The target was the acyl carrier protein from Tissierellales.

Target sequence: MDKKEIVQSLKKIFSKYFNIDEEFKEENFDKALTGFFSFDYSDLVYLYILIEEIFNITIDGRQLREYRFNTVNGIVKVVMESMPI

Starting antibody Fv, numbered sequentially along each chain: VH: DVQLQESGPSLVKPSQTLSLTCSVTGDSISIGYWSWIRKFPGNRLEYMGYVTYSGGTSYNPSLKSRISITRDTSKNQYYLDLNSVTTEDTATYYCANRPLSYWGQGTLVTVSA VL: DIVLTQSPATLSVTPGNSVSLSCRASQSVFILLHWYQQKSHESPRLLIKAVSYRMSGIPSRFSGSGSGTDFTLSINSVETEDFGMYFCQQSYDEPITFGGGTKLEIK

Here is the predicted structure of the unmutated complex.
């Protein structure tokens, strides 16, 4: 799964589960989910669960620490590293 | 529906190698991460380590010199080898996926002379 | 290693009453704190993933809360099938660790 496919899947997740449409643009992909996107702690939990389920991956704490999981681009990096080639 | 099942000896002598098999059905071990956990008498749980889809491993540092986790993707099985066991290795051994959402039934292994 | 301290070690409760089980981490584990139930002669069962996400098939009387280092599993109106061991587990840092458990027993 390449970066473009991952981003399209995330666009659907943000739209369907968080009602975020117009704000989901590449210029905002390094902005904090808890800031610009107004996610609270429970939103982060739900997003974490959705990403693991939809991409069929296991996210570990190292990935959350190394990649800015609190950003769209950070999530993309986590998904890319966790998926088999 | 994912199912895991442990198999192997229930009794091992001190200084021997404890060897267990986890048989997985309903999912492929070529995807994801696959773990071993043990529960000691007195209800203490210890995460032992995992093997990845690519064959890479990560081990609890407390076991690093003694533990080996391997796999056979053609049989959809993965394995635990624990070397140089002592009576302190007596425990119920579980296999599980890494998120620990699917567990085997567990197998009691007693280390005794 | 991240140490998870569960309290109390044993909690005696009359069915129908509500209880709270505590898990405290020696350092922040972010949202990567999970809860398991283990009944006699059974394998552990994942109840709550990532602090507060209740797994499919788990009754709504179970809920999780907390953040960082201080976490709680709540059981509203305990039922007889709820008695057993409860463990917290963190996956934030290697090695993955479990708490020492809380035994929930009938009073």
């Amino acid at each position: 799964m390449d970066k473009k496919e991952i981003v399209q899947s995330l666009k659907k997740i943000f739209s369907k589960y968080f009602n975020i449409d117009e704000e989901f643009k590449e210029e905002n992909f390094d902005k904090a989910l808890t800031g610009f996107f107004s996610f609270d702690y429970s939103d982060l939990v739900y997003l974490y669960i959705l990403i693991e389920e939809i991409f069929n991956i296991t996210i570990d704490g190292r990935q959350l620490r190394e990649y800015r999981f609190n950003t769209v681009n950070g999530i993309v990096k986590v998904v890319m590293e966790s998926m088999p080639i | 529906d994912v199912q895991l099942q442990e198999s192997g000896p229930s009794l091992v002598k001190p200084s021997q190698t404890l060897s267990l098999t986890c048989s997985v059905t309903g999912d492929s071990i070529s995807i994801g991460y696959w773990s071993w956990i043990r529960k000691f008498p007195g209800n203490r749980l210890e995460y032992m380590g995992y093997v990845t889809y690519s064959g890479g491993t990560s081990y609890n540092p407390s076991l690093k010199s003694r533990i080996s986790i391997t796999r056979d993707t053609s049989k959809n099985q993965y394995y635990l080898d624990l070397n140089s066991v002592t009576t302190e290795d007596t425990a119920t051994y579980y296999c599980a996926n890494r998120p620990l959402s699917y567990w085997g039934q567990g197998t009691l292994v007693t280390v005794s002379a | 290693d991240i140490v998870l301290t569960q309290s109390p070690a044993t909690l005696s409760v009359t069915p129908g009453n509500s209880v709270s089980l505590s898990c405290r981490a020696s350092q922040s584990v972010f949202i990567l704190l999970h809860w398991y139930q283990q009944k006699s002669h059974e394998s552990p069962r994942l109840l709550i993933k990532a602090v507060s996400y209740r797994m499919s098939g788990i009754p709504s009387r179970f809920s999780g809360s907390g953040s960082g280092t201080d976490f709680t599993l709540s059981i509203n109106s305990v039922e007889t099938e709820d008695f057993g061991m409860y463990f917290c587990q963190q996956s934030y840092d290697e090695p993955i660790t479990f708490g020492g458990g809380t035994k929930l027993e009938i009073k």

Every structure and binding outcome here was computed rather than measured.

## Variant 1: VL 53 and 92

Arginine went in place of VL Tyr53, which lay against target Ile49, and lysine in place of VL Tyr92, which packed and hydrogen-bonded with target Arg65. With these swaps, the target was predicted to be engaged far worse than by the baseline, the starting design. No reliable pose emerged. Positive charges may have suited neither the hydrophobic isoleucine nor the like-charged arginine.

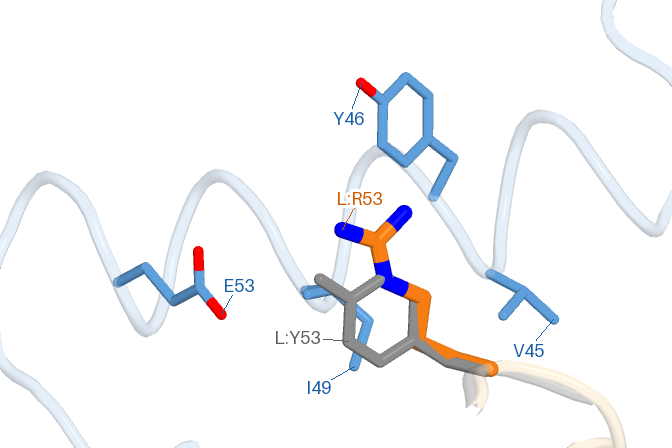
Arginine in place of VL Tyr53, overlaid on the baseline pose near target Tyr46 and Ile49, with old side chains gray, new ones orange and target residues blue. Throughout, dashed lines are the polar contacts of just the one model drawn; the text follows the consensus of the predictions, so the two can differ.

## Variant 2: VL 53 and 91

Phenylalanine replaced VL Tyr53, the partner of target Ile49, and arginine replaced VL Ser91, whose backbone hydrogen-bonded to that of target Gly61. The pair appeared detrimental to predicted binding. The model could not place the binder with confidence. Phenylalanine kept the ring, so crowding by arginine at a close backbone contact was the more obvious suspect, though neither swap was isolated.

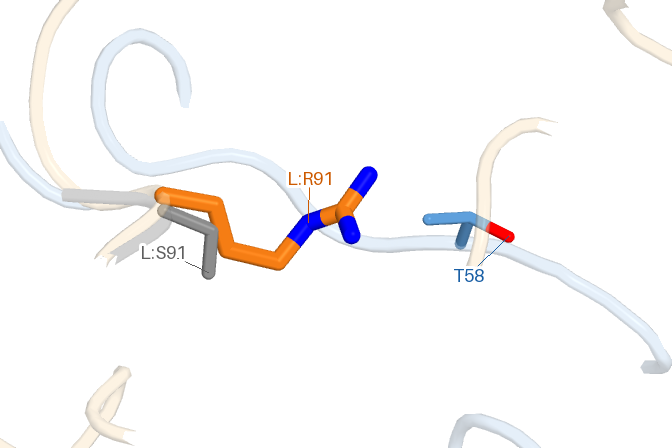
Arginine in place of VL Ser91, with target Thr58.

## Variant 3: VH 31 and 33

Proline replaced VH Ile31, which only grazed target Asn56, and glycine replaced VH Tyr33, which had no steady contact. Incorporating both was predicted to boost affinity, and they entered the baseline. VH Pro31 packed against target Pro84, while VH Gly33 still had no lasting partner. The proline contact may have helped, as may clearing a bulky ring from CDR-H1.

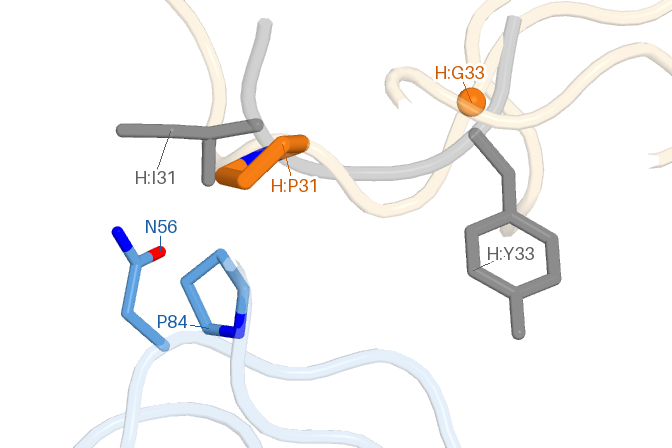
Proline in place of VH Ile31 and glycine in place of VH Tyr33, with target Asn56 and Pro84.

## Variant 4: VL 92 and 93

Valine replaced VL Tyr92, which packed and hydrogen-bonded with target Arg65, and phenylalanine replaced VL Asp93, which formed a salt bridge with it. In the model, these swaps probably impaired binding severely. Both new residues merely brushed that arginine, and VL Phe30 lost its packing on target Leu64. Hydrophobic side chains were apparently poor substitutes for the polar contacts around this charge.

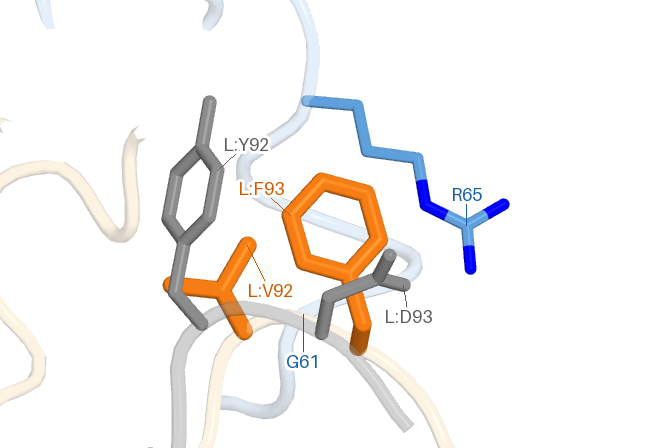
Valine in place of VL Tyr92 and phenylalanine in place of VL Asp93, with target Gly61 and Arg65.

## Variant 5: VH 29, 56 and 101

Leucine replaced both VH Ile29 and VH Gly56, and threonine replaced VH Ser101. None of the old residues touched the target steadily. The modelled variant engaged the target about as well as the baseline, which was kept. VH Leu29 grazed target Asn56 and the others found no partner, so the interface had little to gain or lose.

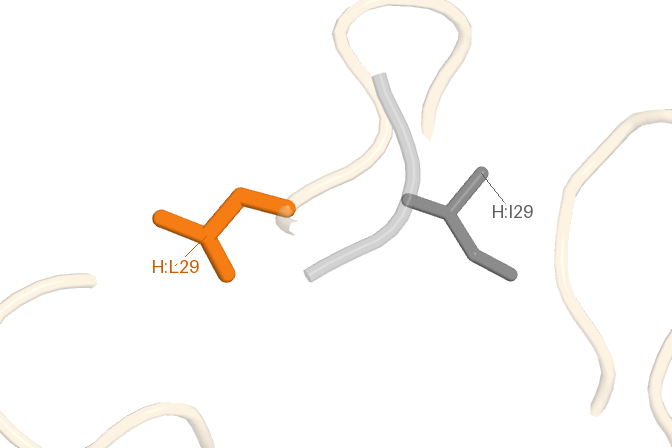
Leucine in place of VH Ile29, with no target residue close enough to draw.

## Variant 6: VL 49 and 53

Methionine replaced the framework residue VL Lys49, which packed on target Tyr48 and Ile49 and formed a salt bridge with target Glu52. Isoleucine replaced VL Tyr53, also resting on target Ile49. The combination appeared highly detrimental to predicted binding and yielded no dependable pose. Methionine offered a similar shape without the charge, and isoleucine lacked the flat ring. Either loss could have loosened the hold on this helix.

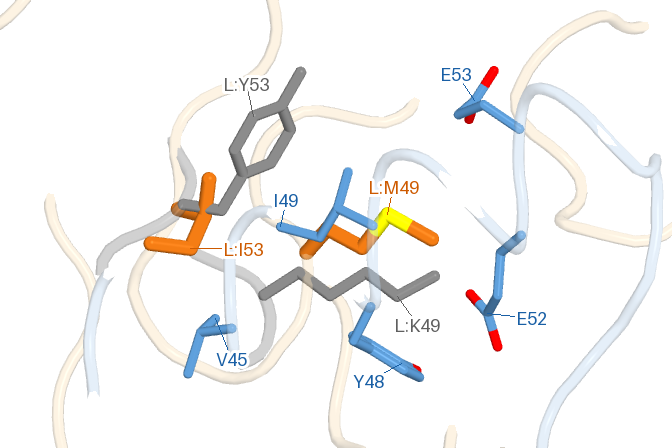
Methionine in place of VL Lys49 and isoleucine in place of VL Tyr53, with target Tyr48, Ile49 and Glu52.

## Variant 7: VH 30 and VL 49

Glutamine replaced VH Ser30, which had no stable contact, and tyrosine replaced VL Lys49, the salt-bridge partner of target Glu52. Incorporating them was expected to reduce affinity sharply. The binder's placement became uncertain. Both variants that removed this lysine had fared badly, suggesting that the acidic patch needed a positive partner.

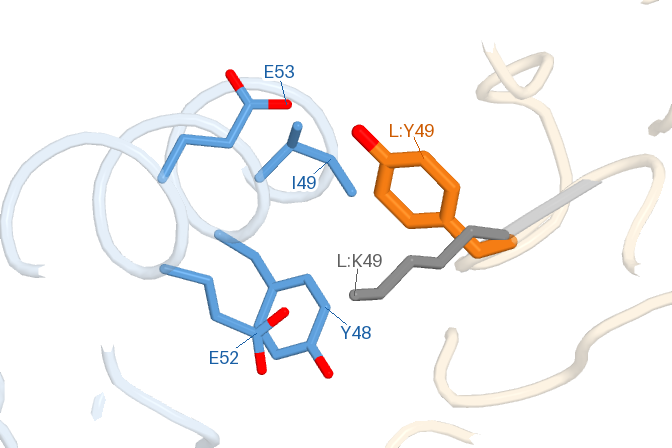
Tyrosine in place of VL Lys49, overlaid on the baseline pose near target Ile49, Glu52 and Glu53.

## Variant 8: VH 29, VH 99 and VL 94

Leucine replaced VH Ile29 and lysine replaced VL Glu94, neither of which had a steady partner. Alanine replaced VH Pro99, which brushed target Thr58. By the prediction, the set probably improved binding, and all three swaps joined the baseline.

The pose shifted. Target Asn56 gained hydrogen bonds from the backbones of VH Ala99 and VH Gly33, and from VH Asn97. VH Pro31 packed on target Met83, VL Lys94 grazed target Asp60, and VH Leu29 stayed clear. VH Arg98 lost its packing on target Thr58 and its salt bridge to target Asp60, and VL Ile31 left target Tyr41. Unlike proline, alanine has a backbone NH and allows more loop conformations, which may have helped the binder close around the asparagine. The swaps' separate shares remained unknown.

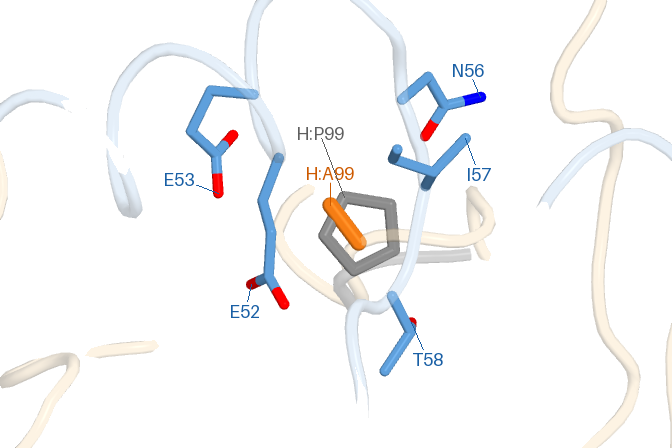
Alanine in place of VH Pro99 near target Asn56 and Thr58, with the earlier binder overlaid on the variant's pose.

## Variant 9: VH 30, VH 99 and VL 92

Tyrosine replaced VH Ser30 and tryptophan replaced VH Ala99, both hydrogen-bonded to target Asn56. Threonine replaced VL Tyr92, which bonded to target Gly61 and Arg65. With these in place, predicted engagement was far worse than the baseline's. No trustworthy pose was found. Large rings may have crowded the asparagine, while threonine was perhaps too short to reach the arginine.

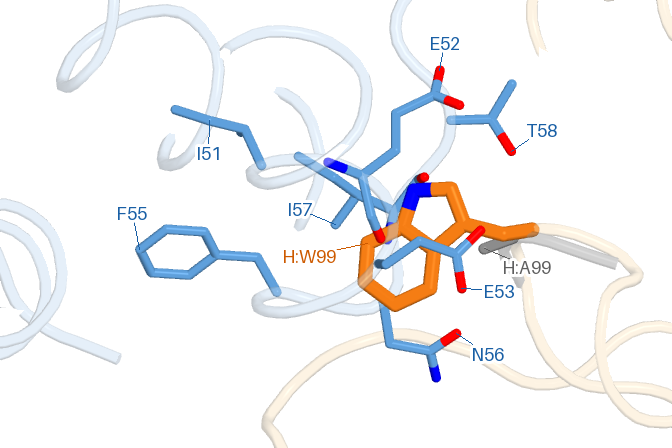
Tryptophan in place of VH Ala99, overlaid on the baseline pose near target Glu52, Glu53 and Asn56.

## Variant 10: VH 56 and VL 96

Serine replaced VH Gly56, which skimmed target Pro84 and Ile85, and leucine replaced VL Ile96, which skimmed target Thr58. The swaps appeared inconsequential for predicted binding and were not retained. VH Ser56 packed on target Pro84, VH Arg98 gained packing on target Ser82, and VL Leu96 remained marginal. These small additions at the rim seemed to count for little.

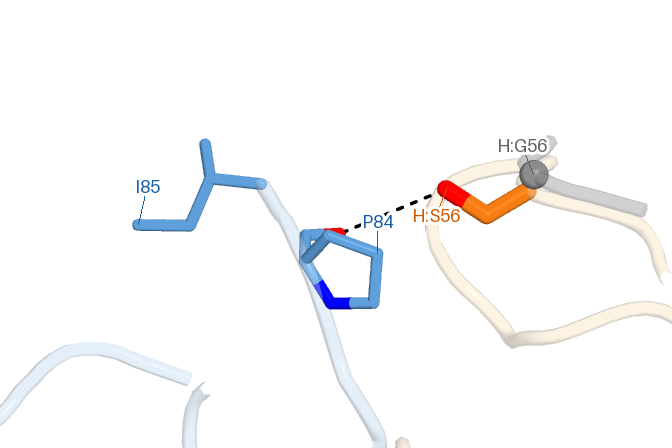
Serine in place of VH Gly56, with target Pro84 and Ile85.

## Variant 11: VL 32 and 94

Lysine replaced VL Leu32, which packed on target Tyr48, Asp60 and Leu64. Glycine replaced VL Lys94, lightly touching target Asp60. Incorporating the pair was predicted to reduce affinity. VL Lys32 kept the packing on target Tyr48 and Leu64, added a salt bridge to target Glu52, and hydrogen-bonded to target Tyr48 and the Ile59 backbone. VL Gly94 had no steady contact, and VL Asp93 came close to the like-charged target Asp60. That repulsion, or the cost of partly burying a lysine, may have outweighed the new bonds.

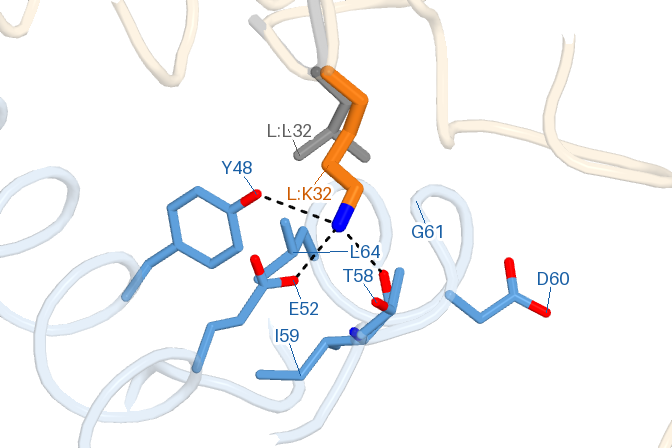
Lysine in place of VL Leu32, with target Tyr48, Glu52, Ile59 and Leu64.

## Variant 12: VH 54, 97 and 99

Glycine replaced VH Ser54, at the fringe of target Pro84 and Ile85. Serine replaced VH Asn97 and leucine replaced VH Ala99, both hydrogen-bonded to target Asn56. The calculation suggested that these swaps probably impaired binding greatly. It settled on no convincing pose. Serine may have been too short to keep the bond, and leucine, like tryptophan earlier, too large for VH 99.

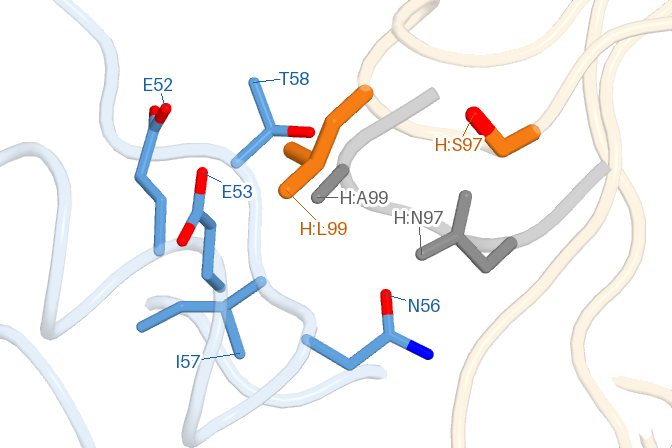
Leucine in place of VH Ala99 and serine in place of VH Asn97, with target Glu53, Asn56 and Thr58.

## Variant 13: VH 31, VL 32 and VL 94

Valine replaced VH Pro31, which packed on target Met1 and Met83. Tyrosine replaced VL Leu32, set against target Tyr48, Asp60 and Leu64, and arginine replaced VL Lys94, near target Asp60. The target was predicted to be engaged about as well as by the baseline, which stood.

VH Val31 packed on target Phe55 and bonded through its backbone to target Asn56. VL Tyr32 lay on target Tyr48, Gly61 and Leu64, and VL Arg94 formed a salt bridge with target Asp60. Among other rearrangements, VH Ser30 lost its bond to target Asn56 and VL Phe30 moved from target Leu64 to Arg65. Gains and losses plausibly cancelled.

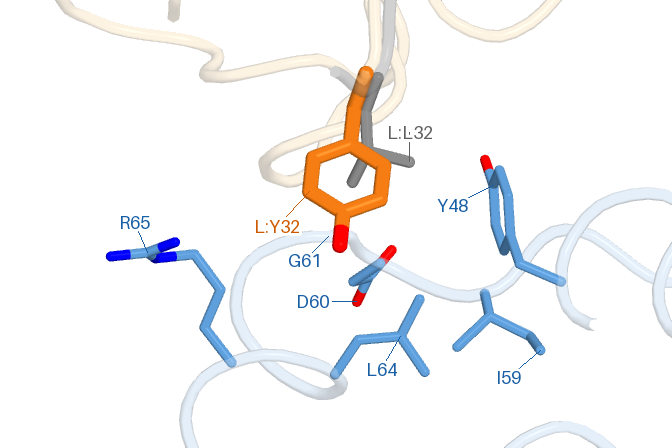
Tyrosine in place of VL Leu32, with target Tyr48, Gly61 and Leu64.

## Variant 14: VH 98 and VL 53

Aspartate replaced VH Arg98, which packed on target Asn56 and Ile57 and hydrogen-bonded to target Asn56, Thr58 and the Ser82 backbone. Arginine replaced VL Tyr53, resting on target Tyr46 and Ile49. The pair appeared strongly detrimental to modelled binding. The pose was left unresolved. Aspartate lacked arginine's reach and its hydrogen-bond donors, but arginine at VL 53 had also featured in an earlier large loss, so either could have been responsible.

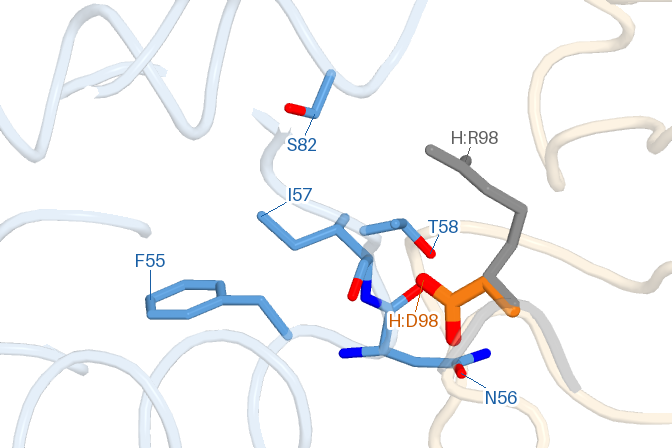
Aspartate in place of VH Arg98, overlaid on the baseline pose near target Asn56, Ile57 and Ser82.

## Variant 15: VH 98 and VL 53

Leucine replaced VH Arg98, which spanned target Asn56 to Thr58 and reached target Ser82. Phenylalanine replaced VL Tyr53, on target Tyr46 and Ile49. Incorporating both was expected to reduce affinity. VL Phe53 preserved the ring's packing. VH Leu98 still held target Asn56 and Ile57, but the bonds to target Thr58 and Ser82 disappeared, as did those from VH Ser30 and VH Asn97 to target Asn56. Extra packing on target Glu52 and Tyr48 apparently did not make up for the thinner polar network.

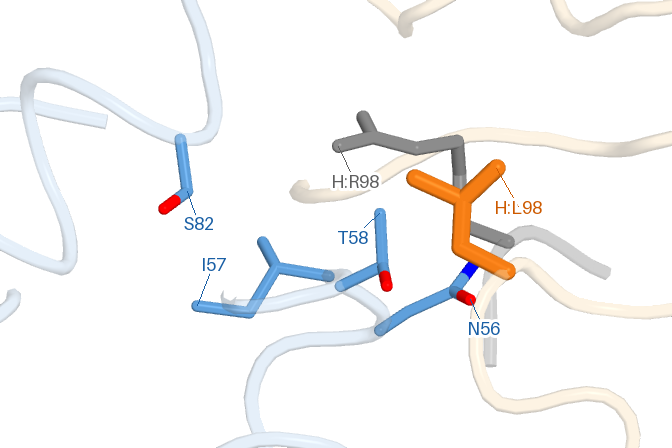
Leucine in place of VH Arg98, with target Asn56, Ile57, Thr58 and Ser82.

## Variant 16: VH 100 and VL 95

Methionine replaced VH Leu100 in CDR-H3, and tyrosine replaced VL Pro95 in CDR-L3. Neither old residue contacted the target steadily. According to the model, the swaps probably improved binding, and both were carried into the baseline. The new residues made no steady contact either, so contacts did not explain the gain. An effect on loop shape or on packing between VH and VL was possible.

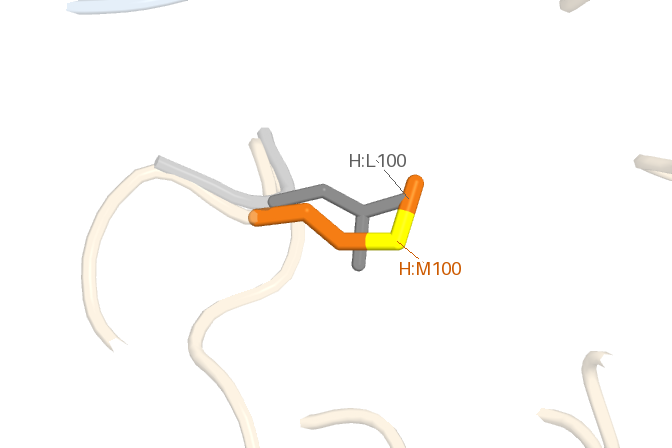
Methionine in place of VH Leu100, with no target residue close enough to draw.

## Variant 17: VH 50 and 101

Arginine replaced VH Tyr50, which grazed target Pro84, and glycine replaced VH Ser101, by then hydrogen-bonded to target Glu53. With these swaps, computed engagement fell far below the baseline's. VH Arg50 still only grazed the proline, VH Gly101 lost the bond, and VH Thr52 lost its hold on target Met83 and Pro84. The arginine may have disturbed CDR-H2, while glycine had no hydroxyl to offer the glutamate.

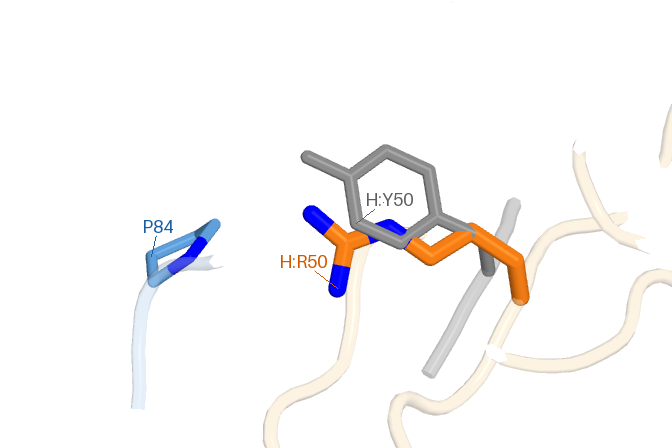
Arginine in place of VH Tyr50, with target Pro84.

## Variant 18: VH 32 and VL 92

Asparagine replaced VH Gly32, which lightly touched target Phe55, Asn56, Ile57 and Met83. Lysine replaced VL Tyr92, which packed on target Gly61 and bonded to its backbone and to target Arg65. The pair appeared very detrimental to predicted binding. VH Asn32 packed and hydrogen-bonded with target Phe55, but VH Pro31 lost its packing on target Met83, as did VH Ala99 on target Asn56. VL Lys92 kept only the backbone bond. The asparagine may have wedged the loops away, and lysine was probably a poor neighbour for the target's arginine.

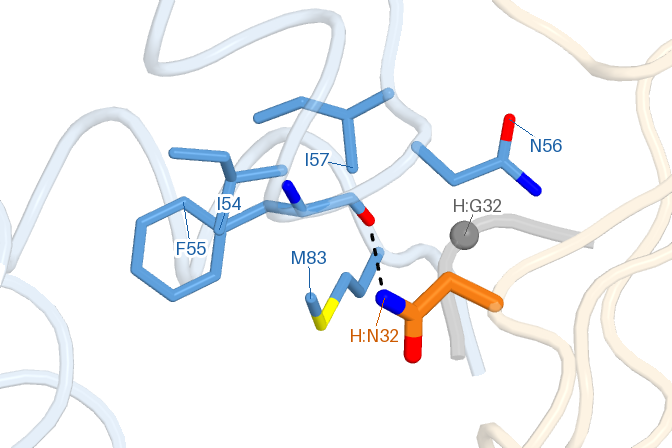
Asparagine in place of VH Gly32, with target Phe55, Asn56 and Met83.

## The final design and what the target wants

Variant 16 was the best design overall, predicted to bind far better than the start and with a confidently modelled interface. It carried Leu29, Pro31, Gly33, Ala99 and Met100 in VH, and Lys94 and Tyr95 in VL.

Final sequence: VH: DVQLQESGPSLVKPSQTLSLTCSVTGDSLSPGGWSWIRKFPGNRLEYMGYVTYSGGTSYNPSLKSRISITRDTSKNQYYLDLNSVTTEDTATYYCANRAMSYWGQGTLVTVSA VL: DIVLTQSPATLSVTPGNSVSLSCRASQSVFILLHWYQQKSHESPRLLIKAVSYRMSGIPSRFSGSGSGTDFTLSINSVETEDFGMYFCQQSYDKYITFGGGTKLEIK

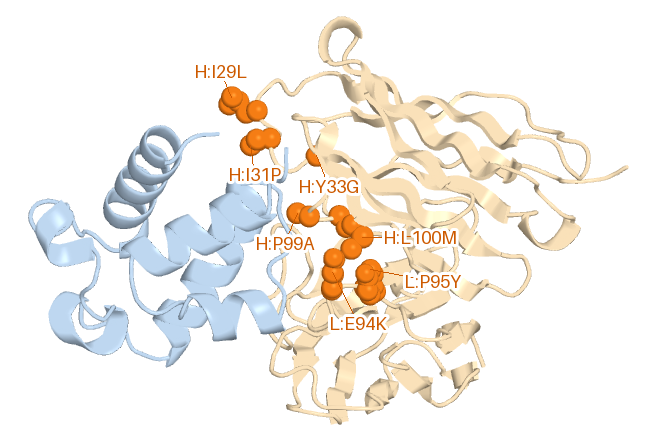
The whole final complex, with the target pale blue, the binder pale orange and side chains that differ from the start as orange spheres.

The predictions favored a close polar fit around target Asn56, made by VH Ser30, Asn97 and the backbones of VH Gly33, Arg98 and Ala99. Small residues suited VH 32, 33 and 99, and a long hydrogen-bond donor at VH 98 reached the target Ser82 backbone. VH Pro31 and Thr52 covered target Met83, with VH Thr52 also holding target Pro84.

Along the target's helices, they favored a positive charge at VL 49 for target Glu52 and Glu53, and a hydroxyl at VH 101 for the latter. VL Tyr53 supplied a ring against target Tyr46 and Ile49, a leucine or tyrosine at VL 32 covered target Tyr48 and Leu64, and VL Tyr92 held target Gly61 and Arg65.

Since swaps always came in groups, the lessons for single positions remained inferences. The predictions argued against replacing VL Lys49, VL Tyr92 or VH Arg98, adding bulk around target Asn56, and putting positive charge at VL 32, 53 or 92.